# Editing a minibinder against a bacterial MaoC family dehydratase

An arginine stands on one strand of this site, its positive charge next to a leucine on the neighboring strand. The target is a bacterial MaoC family dehydratase, possibly a single domain of it, and the binder is an 88-residue helical miniprotein. All structures and binding outcomes here are computed, not measured.

Target sequence: MLYFEDFTEGQVFELGTLPPLTEEEIIAFARQWDPQPFHVDPVAAKASIYGGLIASGWQTALMTMRLQVENLLNDTDAQGSPGVENIRFRKPVRAGDRLAARYTILVAEPSASRPTLGKVLGRTELVDEAGDVVYQVDGWGLIGRRPPERASQQ

Starting binder: SSSSSSAAKAAFRKARSKFLKLALKLKDKEQRAAAIDVAVAILAKADKDDRPETLKKFVKELEDLIELLKTAKDGDEEFLRTIRERVR

Co-folded model of the target and the binder:
Amino acid sequence: MLYFEDFTEGQVFELGTLPPLTEEEIIAFARQWDPQPFHVDPVAAKASIYGGLIASGWQTALMTMRLQVENLLNDTDAQGSPGVENIRFRKPVRAGDRLAARYTILVAEPSASRPTLGKVLGRTELVDEAGDVVYQVDGWGLIGRRPPERASQQ
Amino acid sequence: SSSSSSAAKAAFRKARSKFLKLALKLKDKEQRAAAIDVAVAILAKADKDDRPETLKKFVKELEDLIELLKTAKDGDEEFLRTIRERVR
Repeated sequence: MLYFEDFTEGQVFELGTLPPLTEEEIIAFARQWDPQPFHVDPVAAKASIYGGLIASGWQTALMTMRLQVENLLNDTDAQGSPGVENIRFRKPVRAGDRLAARYTILVAEPSASRPTLGKVLGRTELVDEAGDVVYQVDGWGLIGRRPPERASQQ
Repeated sequence: SSSSSSAAKAAFRKARSKFLKLALKLKDKEQRAAAIDVAVAILAKADKDDRPETLKKFVKELEDLIELLKTAKDGDEEFLRTIRERVR
């Protein structure tokens, strides 16, 4: 179990790689949640400014969140987040793309008003093989502080 | 020496934390996002090259950026352009 005190500003967590998406998976997600032509119709997508089918940005964001939960948050005393900022879909994601996620601790500070919690600002990034960031988000997370030491032990 | 390297790393972390904490007080959303982008860019460079002289250079850049933040006003596009140029 990781607590707030286990996080250091500047620390980078490698969150692993996304399974490469198939076109079928891209279309299935978009039909349900983001059915724009360039996400659901390969013919329309080819005619678009994208030149081919691209995944919904929300699909890549959710897959990245899953990696973060599985490979970091579930090992921490995470208490949720009040929200996120600076969501950017910087580069199209296509079927077969090999993408890796990372999480950078930017600020870590104790909560003055809630002495059992710390606050962490971090950036989550999804990066392609060329080293380009394709997706990013900034978020505050609340993480439990390590419980006080027990009374004097003999 | 190892003590020089440890001191440079601590100074870098402290300067970056101070810069980010001031940047987070900016009410202008684009200015705040740009300041975070600068901090991330500097961190990425320091990850590739963490020699004490390099970190001291980044500390100086962060100190200059801290002074720049003190002049920020909402909607100041010149400030926004200036801070983005510091990314390199």

On binder helix 1, Arg13 and Ser17 meet target Glu9, Leu20 lies against target Leu106 and Val107, and Leu24 against target Leu121 and Trp140. On helix 2, Arg32 and Asp37 form salt bridges with target Glu85 and Arg123, respectively. Binder Val40 covers target Leu106 and Arg123, and binder Leu43 rests on target Gly10.

Edits always refer to the binder. Each mutant is built on and compared with the baseline, the best design up to that point.

## p.Lys21Trp/p.Val40Arg

Under these edits, the interface is predicted to become much weaker. Lys21 only grazes target Val107 and Glu109, while Val40 sits directly against target Leu106 and Arg123. The mutant cannot be placed reliably. Arginine at 40 may repel Arg123, though the bulky tryptophan could also contribute.

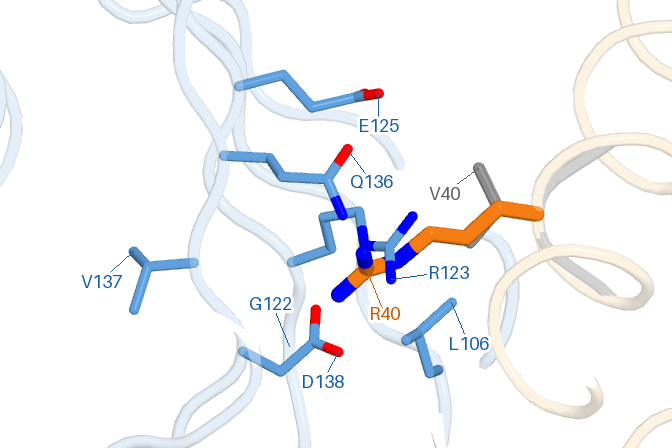
p.Val40Arg is overlaid on the earlier pose near target Leu106 and Arg123, with the old side chain gray, the new one orange and target residues blue. Only one of the repeated predictions is pictured each time, with dashes for its possible hydrogen bonds; the discussion ignores those that don't recur across predictions.

## p.Ile36Tyr/p.Asp37Pro

What this pair does to predicted binding is weaken it greatly. No dependable pose emerges. Proline removes the charge that pairs with target Arg123 and may distort helix 2. Tyrosine adds a large ring where Ile36 only skims target Leu106 and its neighbors.

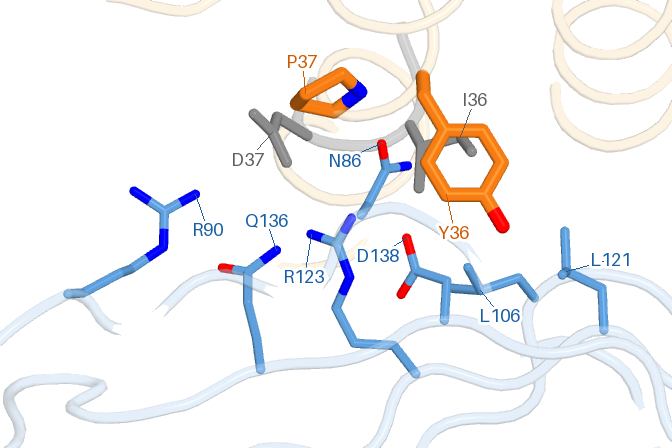
p.Ile36Tyr/p.Asp37Pro is shown with target Asn86, Leu106, Arg123 and Asp138.

## p.Ser17Trp/p.Lys21Ser/p.Ile36Leu

The predicted effect of these edits on target engagement is a large reduction. Tryptophan replaces the small hydroxyl that hydrogen-bonds to target Glu9, and serine removes a positive charge near target Glu109. Leucine at 36 is a milder change, but with the pose unresolved, no single edit can be blamed.

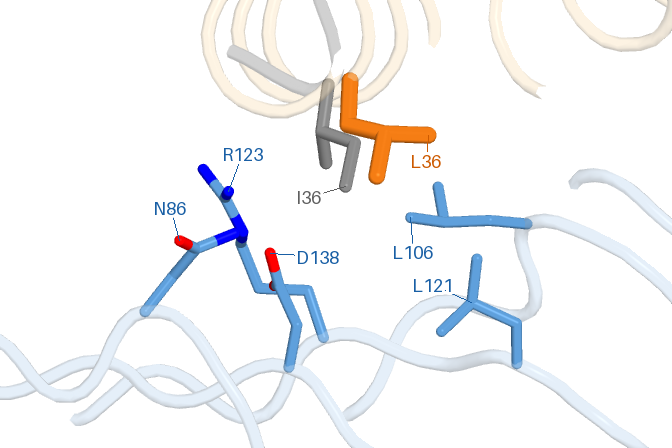
p.Ile36Leu is shown with target Leu106, Leu121 and Arg123.

## p.Leu20Tyr/p.Leu24Val

This mutant is flagged as probably far looser than the baseline in the prediction. The original leucines cover the hydrophobic patch of target Leu106, Val107, Leu121 and Trp140. One side chain now grows and the other shrinks, which may upset the fit of helix 1. No trustworthy arrangement is found.

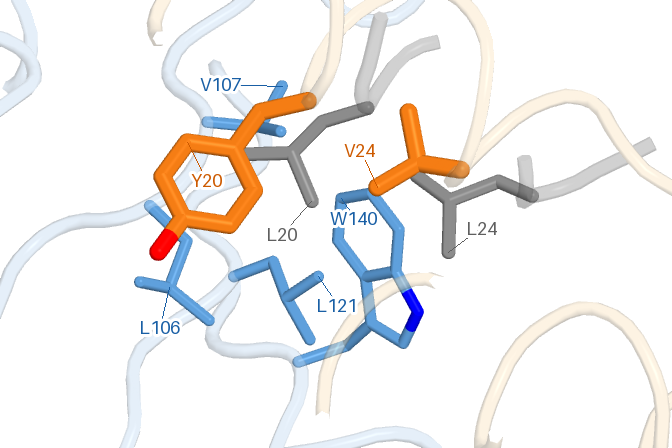
p.Leu20Tyr/p.Leu24Val is shown with target Leu106, Val107, Leu121 and Trp140.

## p.Arg16Glu/p.Leu20Met/p.Val40Glu

Set against the baseline, this mutant is expected to bind much more weakly. Its position on the target is uncertain. Glu16 brings a negative charge toward target Glu9, and flexible methionine replaces the leucine against target Leu106. Glu40 might seem a partner for target Arg123, but it also puts charge beside Leu106 and near target Glu125 and Asp138.

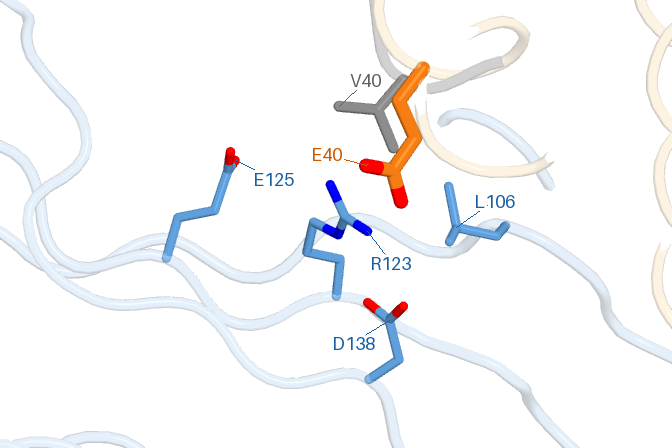
p.Val40Glu is overlaid on the earlier pose beside target Leu106, Arg123, Glu125 and Asp138.

## p.Leu20Phe/p.Leu24Ile

With these edits, the modelled interface becomes weaker. Phe20 keeps the leucine's contacts with target Leu106 and Val107. Ile24 retains target Trp140 but trades Leu121 for Val107, and binder Leu43 loses target Gly10. The ring may prop the binder away from the strands, although its effect is not isolated.

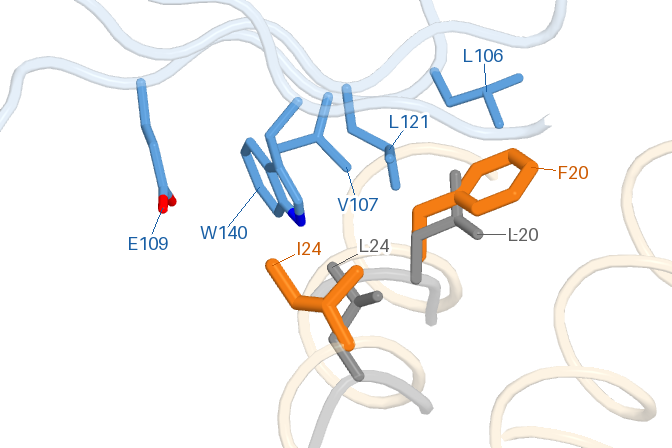
p.Leu20Phe/p.Leu24Ile is shown with target Leu106, Val107, Leu121 and Trp140.

## p.Arg16Asn/p.Arg32Tyr/p.Leu43His

What these edits do to computed binding is weaken it sharply. Tyrosine cannot reproduce the salt bridge from Arg32 to target Glu85, and histidine puts a polar ring where Leu43 rests on target Gly10. Arg16 has little contact to lose. The mutant has no credible pose to distinguish these causes.

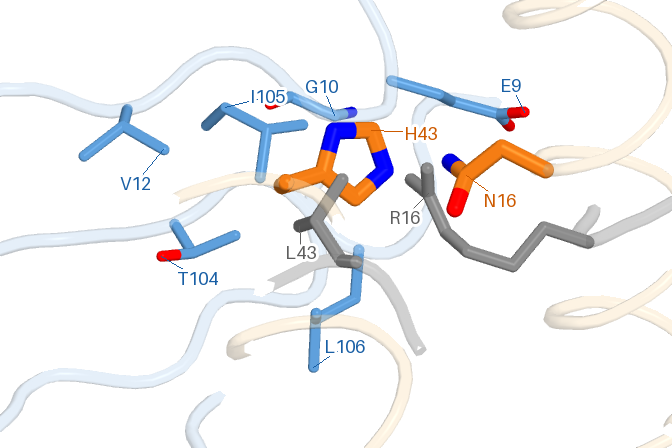
p.Arg16Asn/p.Leu43His is shown with target Glu9, Gly10 and Thr104.

## p.Arg13Tyr/p.Arg16Gln/p.Ala33Tyr

The effect of this trio is predicted engagement comparable to the baseline. Tyr33 reaches much farther than alanine, hydrogen-bonding to target Glu85 and leaning on Glu85 and Asn86. Tyr13 exchanges target Glu9 for Gly10, Gln16 makes no lasting contact, and binder Lys21 settles against target Val107. Removing positive charge near Glu9 may offset the gains. The starting design remains the baseline.

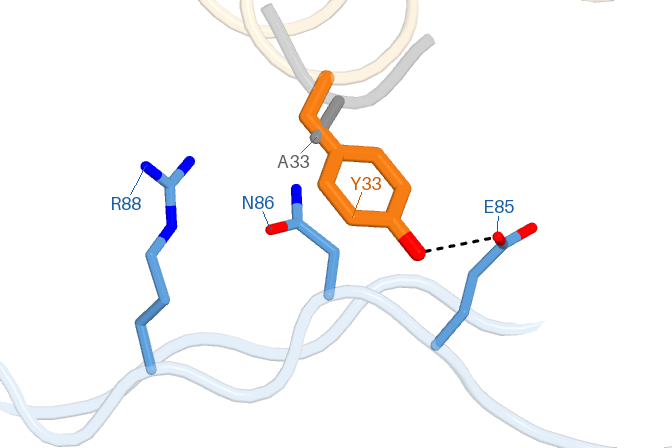
p.Ala33Tyr is shown with target Glu85, Asn86 and Arg88.

## p.Asp37Tyr/p.Leu43Trp

The prediction flags this mutant as probably much looser than the baseline. The salt bridge from Asp37 to target Arg123 is no longer possible, and tryptophan may crowd the approach to target Gly10. Either could explain why no convincing complex forms.

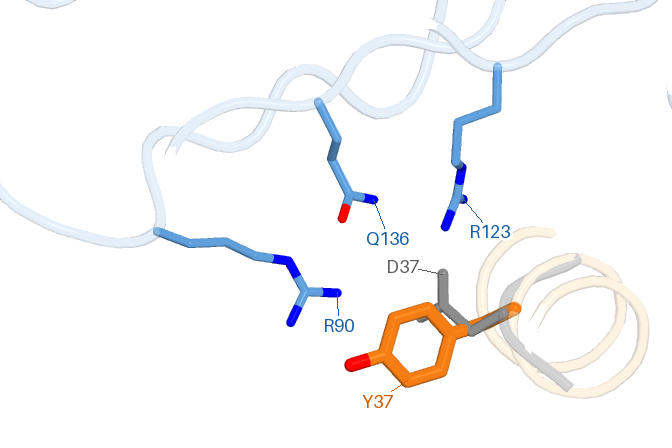
p.Asp37Tyr is overlaid on the earlier pose near target Arg90, Arg123 and Gln136.

## p.Leu20Asn/p.Leu24Val

Compared with the baseline, this mutant is predicted to bind more tightly. Asn20 replaces hydrophobic contact with a hydrogen bond to the backbone of target Leu106. Val24 keeps target Leu121 and Trp140 and adds Val107.

The earlier Tyr20 mutant also has Val24, so the gap between them comes down to position 20. A short amide plausibly suits the strand's exposed backbone better than a ring does. Both edits enter the baseline.

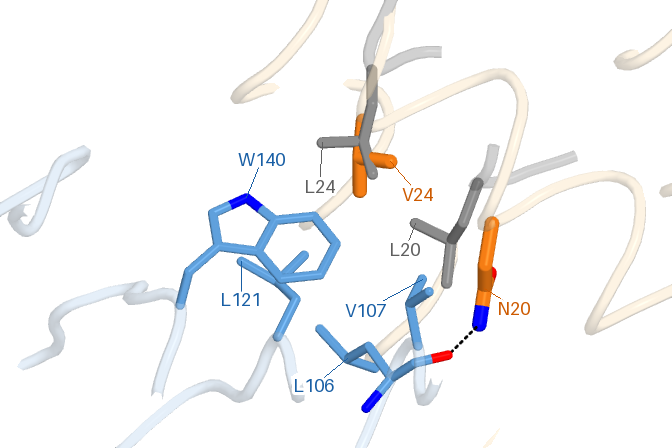
p.Leu20Asn/p.Leu24Val is shown with target Leu106, Val107, Leu121 and Trp140.

## p.Lys21Arg/p.Leu43Ile/p.Glu61Leu

Under these edits, the interface is expected to become stronger. Where lysine only brushes the surface, Arg21 forms salt bridges with target Glu9 and Glu109, lies along Val107 and hydrogen-bonds to the Ala108 backbone. Its long, branched charged group appears suited to this acidic edge.

Ile43 keeps target Gly10 and adds Thr104, while position 61 on helix 3 stays out of contact. Binder Ile36 gains target Leu106, and binder Val24 loses Trp140. The three edits share the credit and are carried forward.

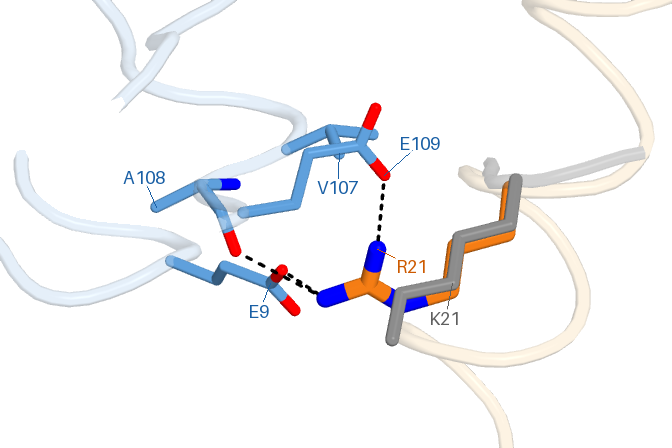
p.Lys21Arg is shown with target Glu9, Val107, Ala108 and Glu109.

## p.Ser17Leu/p.Ala33Gly/p.Asp37Phe

What this combination does to modelled binding is reduce it severely. Asp37 now pairs with both Arg90 and Arg123 of the target, which phenylalanine cannot do. Leucine removes Ser17's hydrogen bond to target Glu9, and glycine may loosen helix 2. No reliable pose remains.

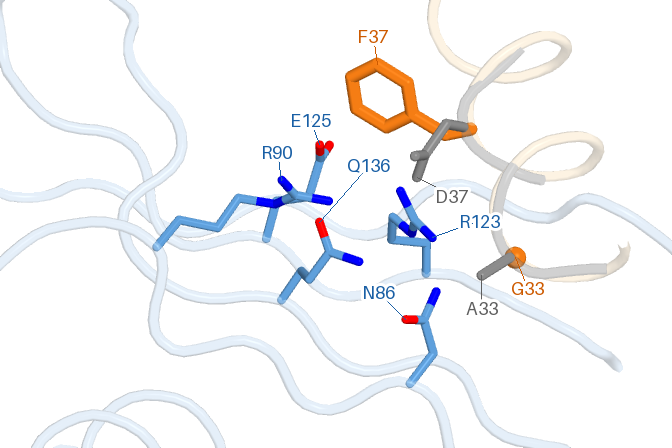
p.Ala33Gly/p.Asp37Phe is overlaid on the earlier pose near target Asn86, Arg90 and Arg123.

## p.Phe12Tyr/p.Ile36Leu/p.Asp47Asn

The predicted effect of these edits is better engagement than the baseline. Asp47 only skims target Val12, whereas Asn47 hydrogen-bonds to the backbone of target Gly10, plausibly using the donor group that aspartate lacks. Leu36 contacts target Leu121 in place of Leu106 and Asp138. Position 12 stays out of contact.

Binder Val24 regains target Trp140 but loses Val107, and binder Arg21 loses its Glu109 salt bridge. All three edits join the baseline. Leu36 also appears in an earlier, much poorer mutant, so its value cannot be separated from its companions.

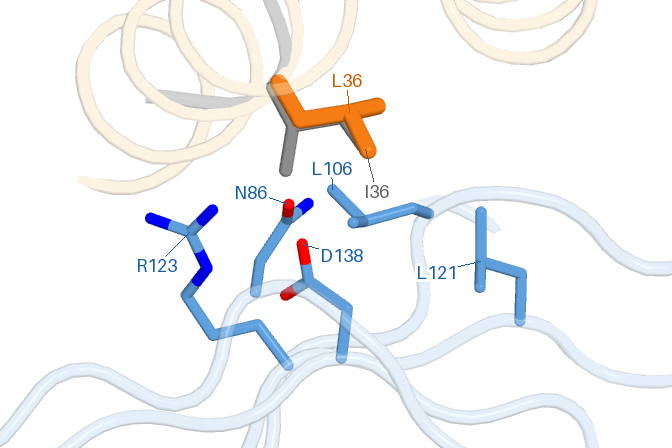
p.Ile36Leu is shown with target Leu106, Leu121 and Asp138.

## p.Arg16Leu/p.Leu22Glu/p.Leu62Phe

This mutant is flagged as probably indistinguishable from the baseline in predicted binding. Leu16 gives up the hydrogen bond that Arg16 now makes to the backbone of target Glu9. Positions 22 and 62 have no steady contact before or after.

Binder Asn20 and Leu36 gain packing against target Leu106, while binder Arg21 loses Val107 and binder Val24 loses Leu121 and Trp140. These shifts may roughly cancel, and the baseline is unchanged.

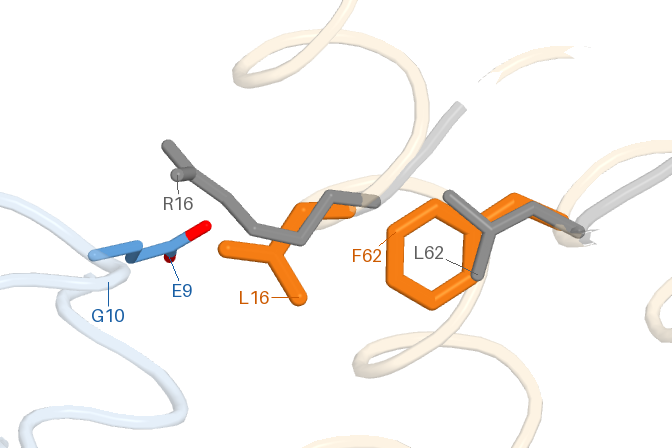
p.Arg16Leu/p.Leu62Phe is shown with target Glu9 and Gly10.

## p.Val24Phe/p.Leu36His

Measured against the baseline's prediction, this mutant is expected to bind far more weakly. Yet Phe24 keeps target Leu121 and Trp140 and adds Val107. His36 leaves Leu121 to lie against target Leu106 and hydrogen-bond to Asp138. The contacts do not explain so large a drop, and the edits are not kept.

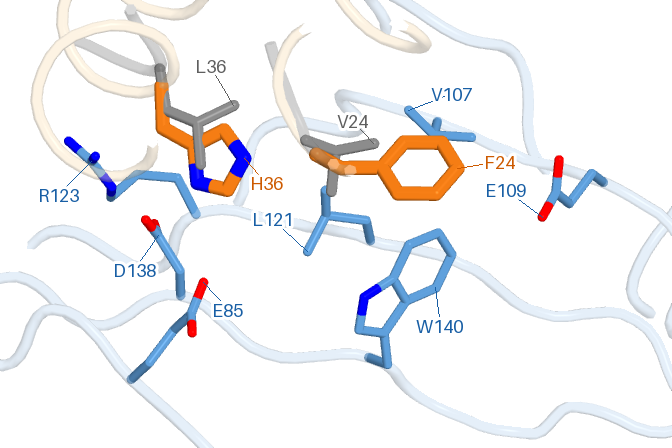
p.Val24Phe/p.Leu36His is shown with target Val107, Leu121, Asp138 and Trp140.

## The resulting design

The best design carries p.Phe12Tyr/p.Leu20Asn/p.Lys21Arg/p.Leu24Val/p.Ile36Leu/p.Leu43Ile/p.Asp47Asn/p.Glu61Leu. It is predicted to bind far better than the start, with a confidently modelled interface.

Final binder: SSSSSSAAKAAYRKARSKFNRLAVKLKDKEQRAAALDVAVAIIAKANKDDRPETLKKFVKLLEDLIELLKTAKDGDEEFLRTIRERVR

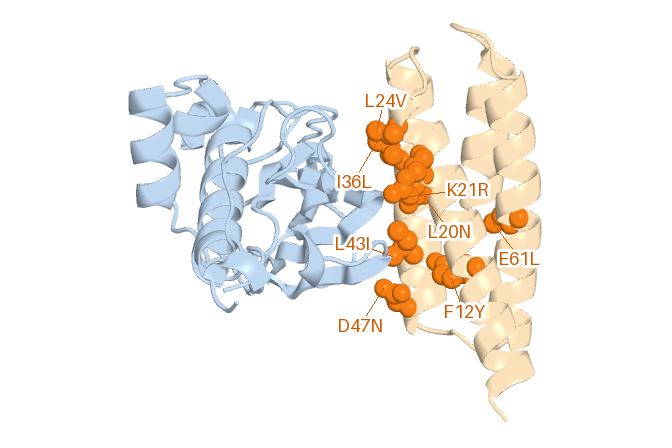
The whole final complex shows the target in pale blue, the binder in pale orange and side chains that differ from the start as orange spheres.

## What this target wants from a binder

The predictions favor modest aliphatic side chains over the strands: binder Val24 against target Leu121 and Trp140, Leu36 against Leu121, Val40 against Leu106 and Arg123, and Ile43 against Gly10 and Thr104. They also favor short amides facing exposed backbone, with binder Asn20 at target Leu106 and Asn47 at Gly10.

Around these, the favored groups complement the target's charges. Binder Asp37 pairs with target Arg90 and Arg123, Glu30 with Arg88, and Arg32 with Glu85. Binder Ser17 and Arg21 hold target Glu9, while binder position 16 seems more forgiving.

Because edits come in groups, the warnings are inferences. The predictions disfavor mutants that replace Ser17 or Asp37, put charge at 40, or place rings at 20, 24, 36 or 43, even when a ring adds contacts.